Scientist: The target is a DUF600 family protein from Actinomycetota, possibly a single domain of it: MSEKKMLQGIASILEETLPEDWSKVVFYAEYAEGAFSIEYYVAGSGKDDFVKCFDQKGVSRASLMKNFMAINKFIEPERAALKPEKRWGSMTLILHSNGKFKVDYDYSDMTENVYARKKAWKKKYLA

The starting nanobody is: QVQLQESGGGLVQAGGSLRLSCAASGNRRSLNEMGWYRQAPGKEREFVAAIGLIGYATYADSVKGRFTISRDNAKNTVYLQMNSLKPEDTAVYYCASGEGKYWGQGTQVTVSS

Structure prediction before any mutation:
Amino acid sequence: MSEKKMLQGIASILEETLPEDWSKVVFYAEYAEGAFSIEYYVAGSGKDDFVKCFDQKGVSRASLMKNFMAINKFIEPERAALKPEKRWGSMTLILHSNGKFKVDYDYSDMTENVYARKKAWKKKYLA
Amino acid sequence: QVQLQESGGGLVQAGGSLRLSCAASGNRRSLNEMGWYRQAPGKEREFVAAIGLIGYATYADSVKGRFTISRDNAKNTVYLQMNSLKPEDTAVYYCASGEGKYWGQGTQVTVSS
């Protein structure tokens, strides 16, 4: 499976819970200790403020968790196929409603400096 | 609601090329996946190609290597470049969106032997 196929799969599932007027979404996936953690933040058209996926009105936690498990089915095989030294700890997908996107990978140890790393991440991607 | 308008069909010799266009309007979510289906006389409608929001394309085995789907998101338009056409490609070609939920009226492609 190519990276672009994986990213398209992620984008298709994300849209199921994005608001109709979304303009930008920042998607985060982290893999550590045999588990994954997925979340996203979404901004609407003409708005600069992000809303965390779990804070979206009309979107249940159950539907988000179902969709995050489906997203993991696109990501986990691609990540598992990488050689150990190239296996990233987290990925960030920035997706615009016009289809432009960027993906960043973080190769640091996800079990270390958890609070500081997440704080820096929020400053970099959500500011 | 979604509106789809195809253009670019016609008569072409085997081995020739045609480029189909589909101009779309409607809610953005319904237009994120767009594609082409075709129906030959007496046959069921079959998948040809689809393209997602970020540009990942999929193709039926029968057209791989000969057809290329592309999109221009600024114009809400999808294209099907059809090369090395064969008589078996003769069909009405339909633009579709929303994973086949919405359809255009179709454009005729006829490939002479």
């Amino acid at each position: 499976m190519s990276e672009k196929k994986m990213l398209q799969g992620i984008a298709s599932i994300l849209e199921e819970t994005l608001p109709e007027d979304w303009s930008k979404v920042v998607f985060y996936a982290e893999y550590a200790e045999g588990a994954f953690s997925i979340e996203y933040y979404v901004a609407g058209s003409g708005k600069d403020d992000f809303v965390k996926c779990f804070d979206q009105k009309g979107v249940s936690r159950a539907s988000l968790m179902k969709n995050f498990m489906a997203i993991n089915k696109f990501i986990e095989p691609e990540r598992a196929a990488l050689k150990p030294e190239k296996r990233w700890g987290s990925m960030t997908l920035i997706l615009h409603s016009n289809g432009k996107f960027k993906v960043d990978y973080d190769y640091s140890d996800m079990t270390e400096n958890v609070y500081a790393r997440k704080k820096a991440w929020k400053k970099k991607y959500l500011a | 609601q979604v509106q789809l308008q195809e253009s670019g069909g016609g008569l072409v010799q085997a081995g020739g090329s045609l480029r189909l266009s589909c101009a779309a309007s409607g809610n953005r979510r319904s237009l994120n996946e767009m594609g082409w289906y075709r129906q030959a006389p007496g046959k069921e409608r079959e998948f040809v190609a689809a393209i997602g929001l970020i540009g990942y394309a999929t193709y039926a085995d029968s057209v791989k290597g000969r057809f290329t789907i592309s999109r221009d998101n600024a114009k809400n338009t999808v294209y099907l470049q059809m090369n090395s056409l064969k008589p078996e490609d003769t069909a009405v070609y339909y633009c579709a969106s929303g994973e086949g939920k919405y359809w255009g009226q179709g454009t005729q492609v006829t490939v002479s032997s």

How does it sit?

Colleague: All structures and outcomes here are computed rather than measured, and numbering runs sequentially along each chain. In the binder's CDR1, R28 hydrogen-bonds to the backbone of target W22 and rests on S97, R29 bonds to the backbone of E15 and L18, and N32 bonds to E15.

In CDR2, L53 lies against target W22 and G99, and I54 against L7, Q8 and F101, while both hydrogen-bond to Q8 through their backbones. Binder Y56 covers the helical target residues K4, K5 and Q8, and framework N73 bonds to the backbone of target N98.

Scientist: Does L53P/Y56R tend to improve or spoil predicted binding?

Colleague: It tends to spoil it badly. No reliable pose emerges. Proline lacks a backbone NH and may distort CDR2 beside target Q8, while arginine brings positive charge toward K4 and K5. Either could be responsible.

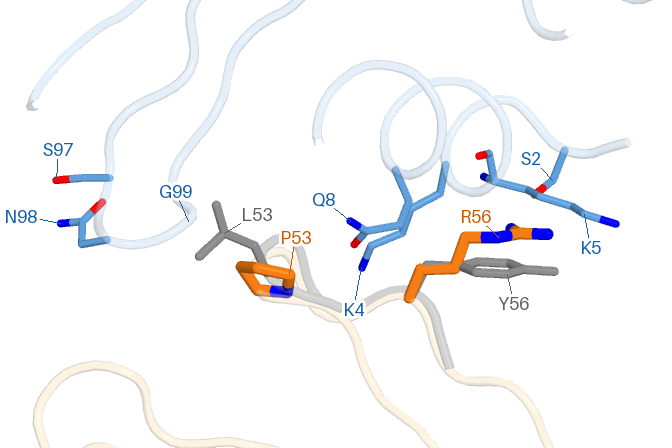
L53P/Y56R overlaid on the earlier pose near target K4, K5, Q8 and G99, with old side chains gray, new ones orange and target residues blue. Throughout, dashed lines are the polar contacts of just the one model drawn; the text goes by what most predictions agree on, which may be fewer bonds.

Scientist: Does R29M leave predicted binding unchanged?

Colleague: No, it goes down. Arginine donates hydrogen bonds to the target backbone at E15 and L18, which methionine's side chain cannot do, and M29 finds no lasting contact. Binder L53 also leaves W22 and N73 leaves N98, suggesting that R29 helps position the wider interface.

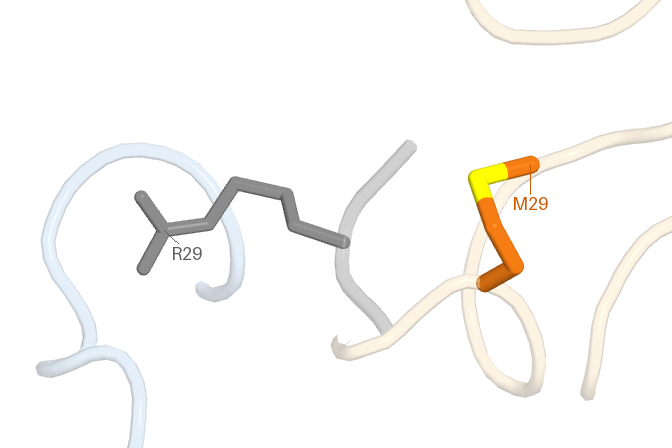
R29M with the old binder overlaid on the new pose, and no target residue near enough to draw.

Scientist: Is it true that L53F/I54L would leave binding unaffected in the model?

Colleague: No, predicted binding would drop. Both positions keep their backbone bonds to target Q8, but F53 misses W22 and L54 no longer packs against Q8. Binder L31 gains contacts with Q8, A11 and E15, while Y56 slips off Q8 and N73 off N98. Shape seems to matter as well as hydrophobicity, though the mutations cannot be judged separately.

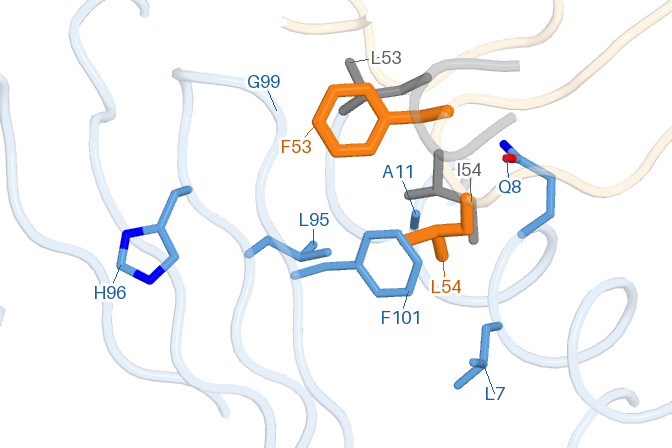
L53F/I54L among target L7, Q8, A11, G99 and F101.

Scientist: How would you tag R28E: better, worse or tie?

Colleague: Much worse, by prediction, with no dependable placement on the target. R28 bonds to the W22 backbone near the acidic target residues E20 and D21. Glutamate cannot donate that bond and is probably repelled there.

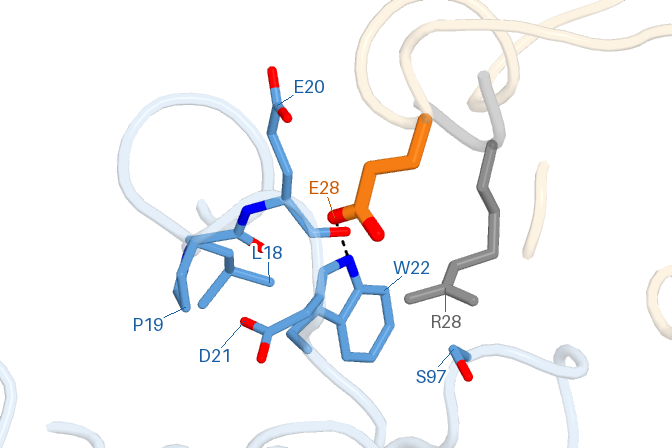
R28E beside target E20, D21, W22 and S97.

Scientist: Quick question: does R29L improve predicted binding?

Colleague: No, it is expected to bind worse. Leucine gives up the bonds to target E15 and L18 and only grazes S97 and N98. Binder L31 gains contact with A11, but L53 again loses W22, and N73 its bond to N98. As with methionine, a nonpolar chain seems a poor substitute for a hydrogen-bond donor.

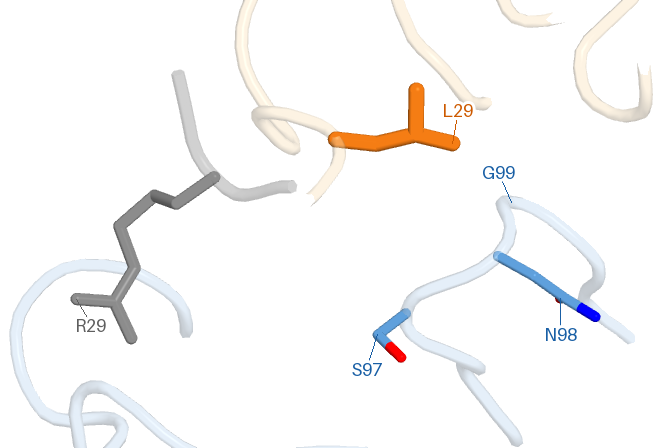
R29L near target S97, N98 and G99, with the old binder overlaid on the new pose.

Scientist: Tell me whether L53T/I54W is predicted to bind better or worse than the working design.

Colleague: Far worse, and its pose is uncertain. Threonine offers less nonpolar surface to target W22, and tryptophan may be too bulky for the space I54 fills by L7 and F101.

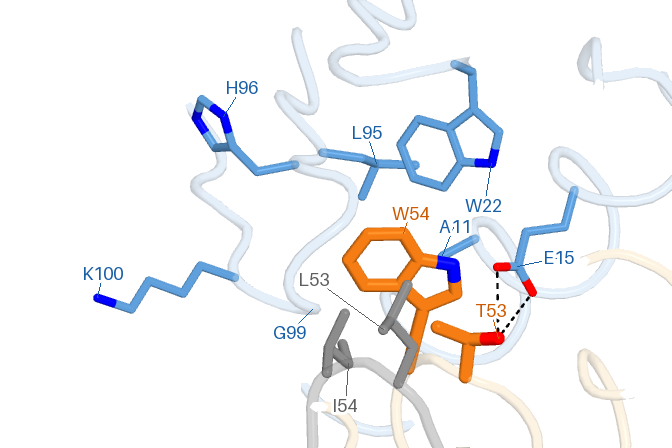
L53T/I54W near target A11, E15, W22 and L95.

Scientist: Would R28N/I54Y tend to help or harm predicted binding?

Colleague: It tends to harm it severely. The model settles on no convincing arrangement. Asparagine lacks arginine's charge and reach toward the target's W22 backbone, while tyrosine may crowd the L7 and F101 patch.

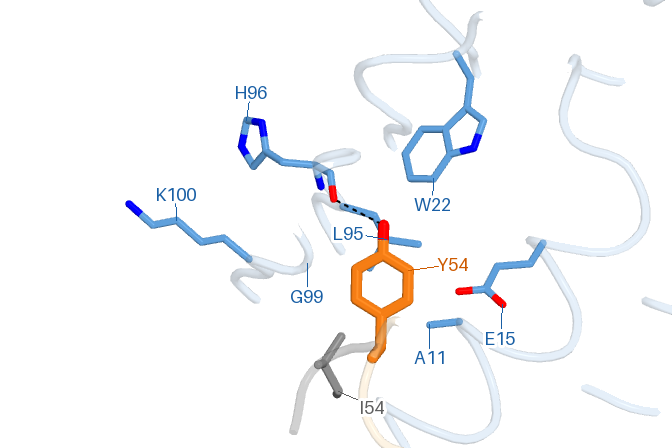
I54Y near target A11, E15, W22 and L95.

Scientist: Does computed binding stay unchanged with I54D/G55Y?

Colleague: No, it falls steeply, leaving no trustworthy pose. Aspartate puts a charge where isoleucine meets nonpolar target L7 and F101, which is probably costly. Tyrosine also adds a ring where G55 just brushes K4 and Q8.

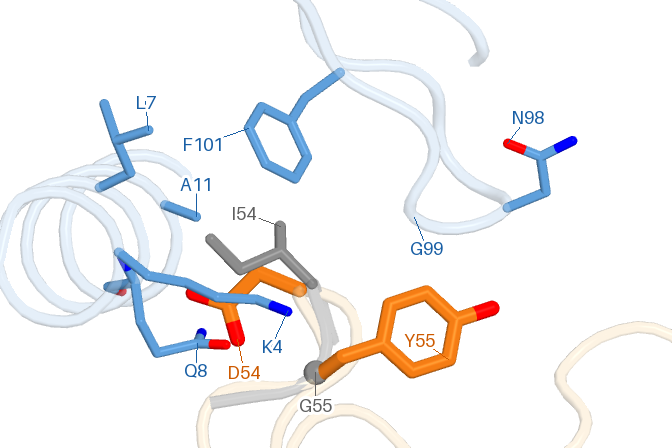
I54D/G55Y overlaid on the earlier pose near target K4, L7, Q8 and F101.

Scientist: Would L53I/Y56T leave the prediction unaffected?

Colleague: No, predicted binding would drop sharply, and the docking is unresolved. Isoleucine branches closer to the backbone than leucine and may fit poorly by target W22 and G99. Threonine also removes the ring covering K4, K5 and Q8, so the cause is ambiguous.

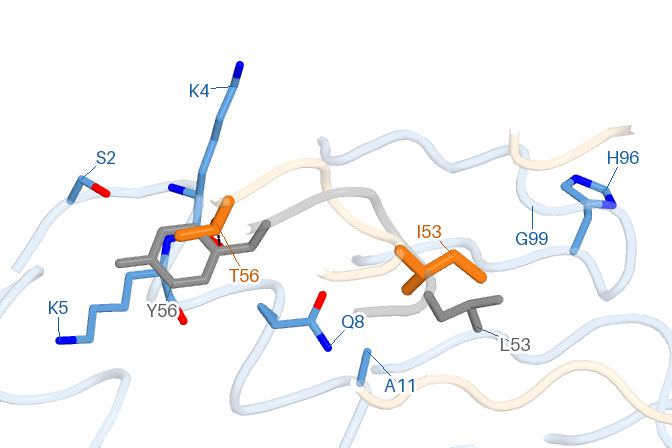
L53I/Y56T near target K4, K5, Q8 and G99.

Scientist: Better, worse or tie for S30G/E33D?

Colleague: Better, in the prediction, so it becomes the working design. Neither original residue holds a steady contact, nor does D33, and G30 only skims target E15, W22 and S97. However, binder N32 gains hydrogen bonds to Q8, the A11 backbone and, through its own backbone, E15. The pair may let CDR1 settle more snugly against the helix.

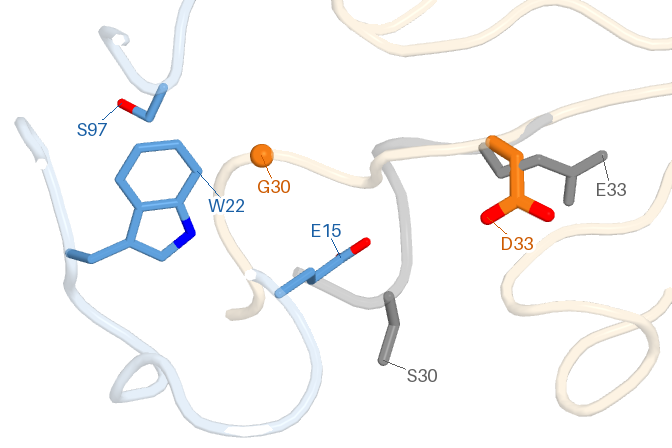
S30G/E33D with target E15, W22 and S97, the old binder overlaid on the new pose.

Scientist: Does D33H make it bind better in the model?

Colleague: No, predicted binding stays about the same. Histidine adds a hydrogen bond to target S12, but binder N32 loses its newly gained bonds. The effects plausibly cancel, and the working design keeps D33.

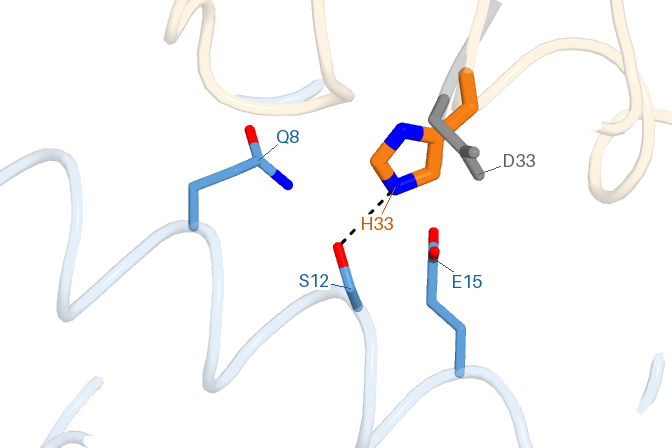
D33H beside target Q8, S12 and E15.

Scientist: Is G98S predicted to be better or worse than the working design?

Colleague: Better, and it is carried forward. This CDR3 glycine has no consistent contact, whereas serine hydrogen-bonds to target E15. A small hydroxyl group suits that carboxylate and probably explains the gain.

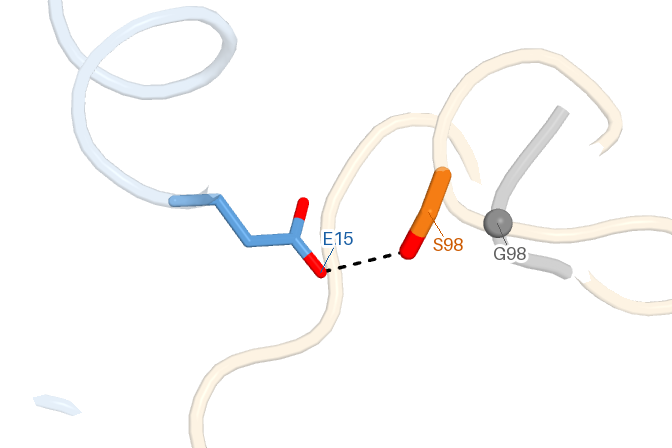
G98S beside target E15.

Scientist: Does G30P/G52A tend to strengthen or weaken predicted binding?

Colleague: It tends to weaken it greatly, and no clear pose remains. Binder G30 sits lightly by target E15, W22 and S97, and G52 by Q8. Glycine allows tight approaches and unusual backbone angles, and either replacement might take that freedom away.

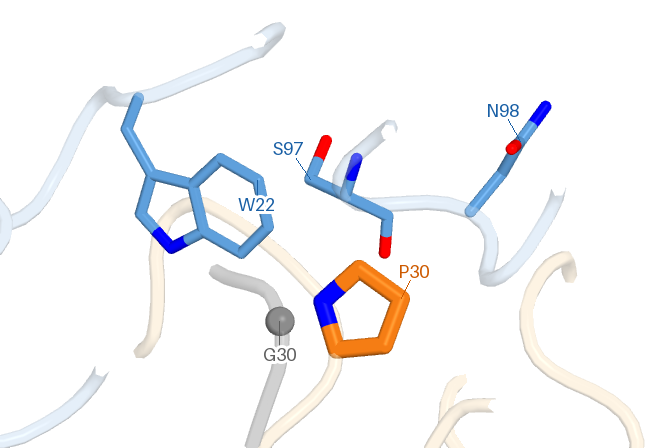
G30P overlaid on the earlier pose near target W22, S97 and N98.

Scientist: Does L53A leave predicted binding as it is?

Colleague: No, it goes down a long way. Alanine keeps the backbone bond to target Q8 but loses leucine's packing against W22, L95 and G99. Binder R28 and R29 lose the contacts they have by now with E20 and D21, while L31 gains some with Q8, A11 and E15. This single mutation suggests that filling the hydrophobic patch is central.

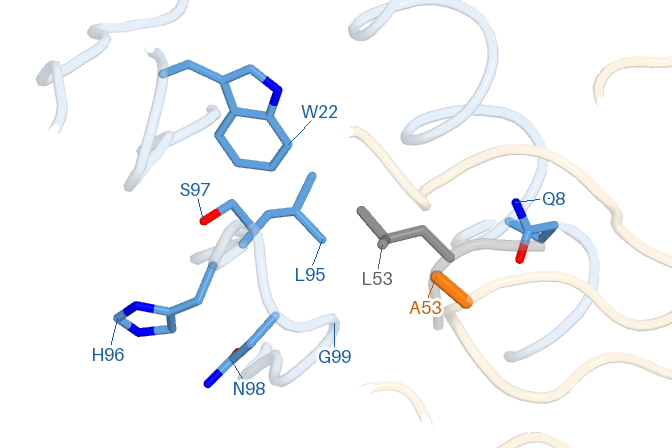
L53A facing target Q8, W22, L95 and G99.

Scientist: Is it true that I54L/Y56L would make no predicted difference?

Colleague: No, binding is expected to drop heavily. Position 54 keeps target L7, Q8 and F101, adds L95, and swaps packing on K4 for a backbone bond. L56 keeps K5 and Q8 but loses K4. Binder R28 and N32 even gain bonds, to the E15 backbone and S12 respectively. These contacts do not explain so large a fall.

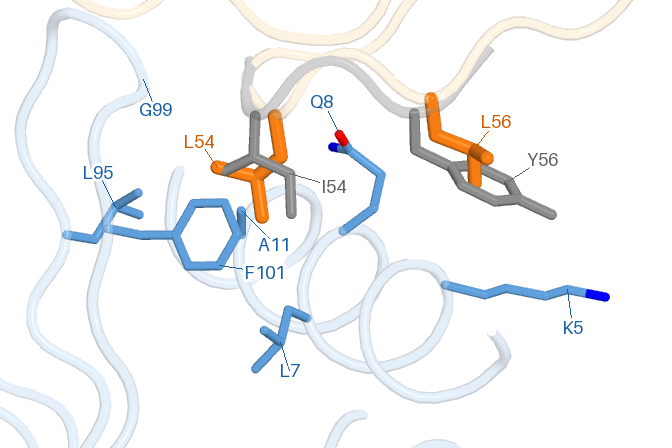
I54L/Y56L among target K5, L7, Q8, L95 and F101.

Scientist: Which tag does L31I/Y56V get: better, worse or tie?

Colleague: Better, as modelled, and it becomes the working design. Position 31 only brushes target E15, before and after. V56 gives up K5 but stays against K4 and Q8, adding a backbone bond to Q8. Binder N32 gains a bond to the S12 backbone, and both N32 and L53 now pack against E15, although R28 and R29 release E20 and D21. Compact valine may let CDR2 sit closer, but neither mutation can take sole credit.

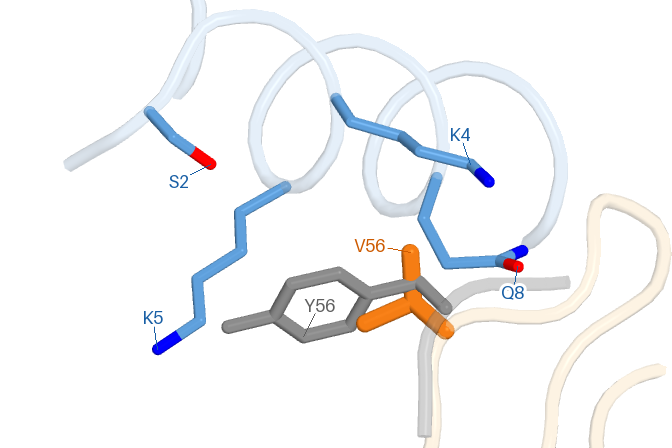
Y56V beside target S2, K4, K5 and Q8.

Scientist: Which design is best overall?

Colleague: The one carrying S30G/L31I/E33D/Y56V/G98S, which has a confident modelled interface and is predicted to bind far better than the start: QVQLQESGGGLVQAGGSLRLSCAASGNRRGINDMGWYRQAPGKEREFVAAIGLIGVATYADSVKGRFTISRDNAKNTVYLQMNSLKPEDTAVYYCASSEGKYWGQGTQVTVSS

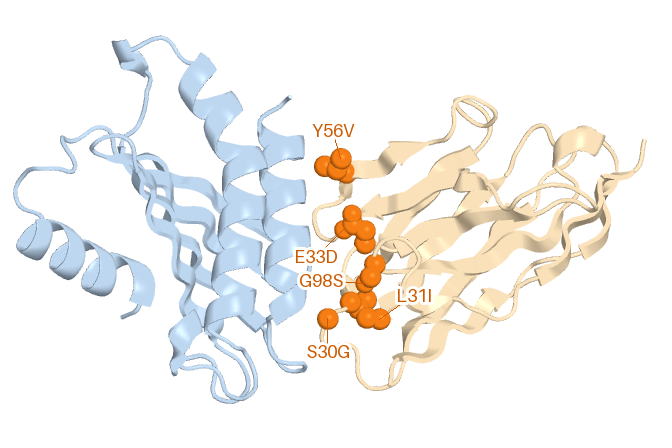
The final complex, target pale blue and binder pale orange, with side chains that differ from the start as orange spheres.

Scientist: So what does this target want from a binder?

Colleague: The predictions favor a closely fitted CDR2, with backbone hydrogen bonds from binder positions 53 through 56 to target Q8. They favor leucine at 53 against W22, L95 and G99, and isoleucine at 54 against L7 and F101, though 54 is only ever changed alongside another position. Valine is enough at 56.

Around that core, they favor glycine at binder position 30 and polar N32 and D33 bonding to target S12, although D33 lies near the like-charged E15. Framework N73 holds the N98 backbone. Serine is favored at binder position 98 and arginine at 28 and 29, with some doubt about why: S98 and R28 show no steady contact in the final pose, and R29 now bonds to the backbone of target K57.

The predictions argue against an acid at 28, a nonpolar chain at 29 and a much smaller one at 53. More tentatively, since these come in pairs, avoid proline at 30 or 53, bulk or charge at 54, and replacing the glycines at 52 and 55.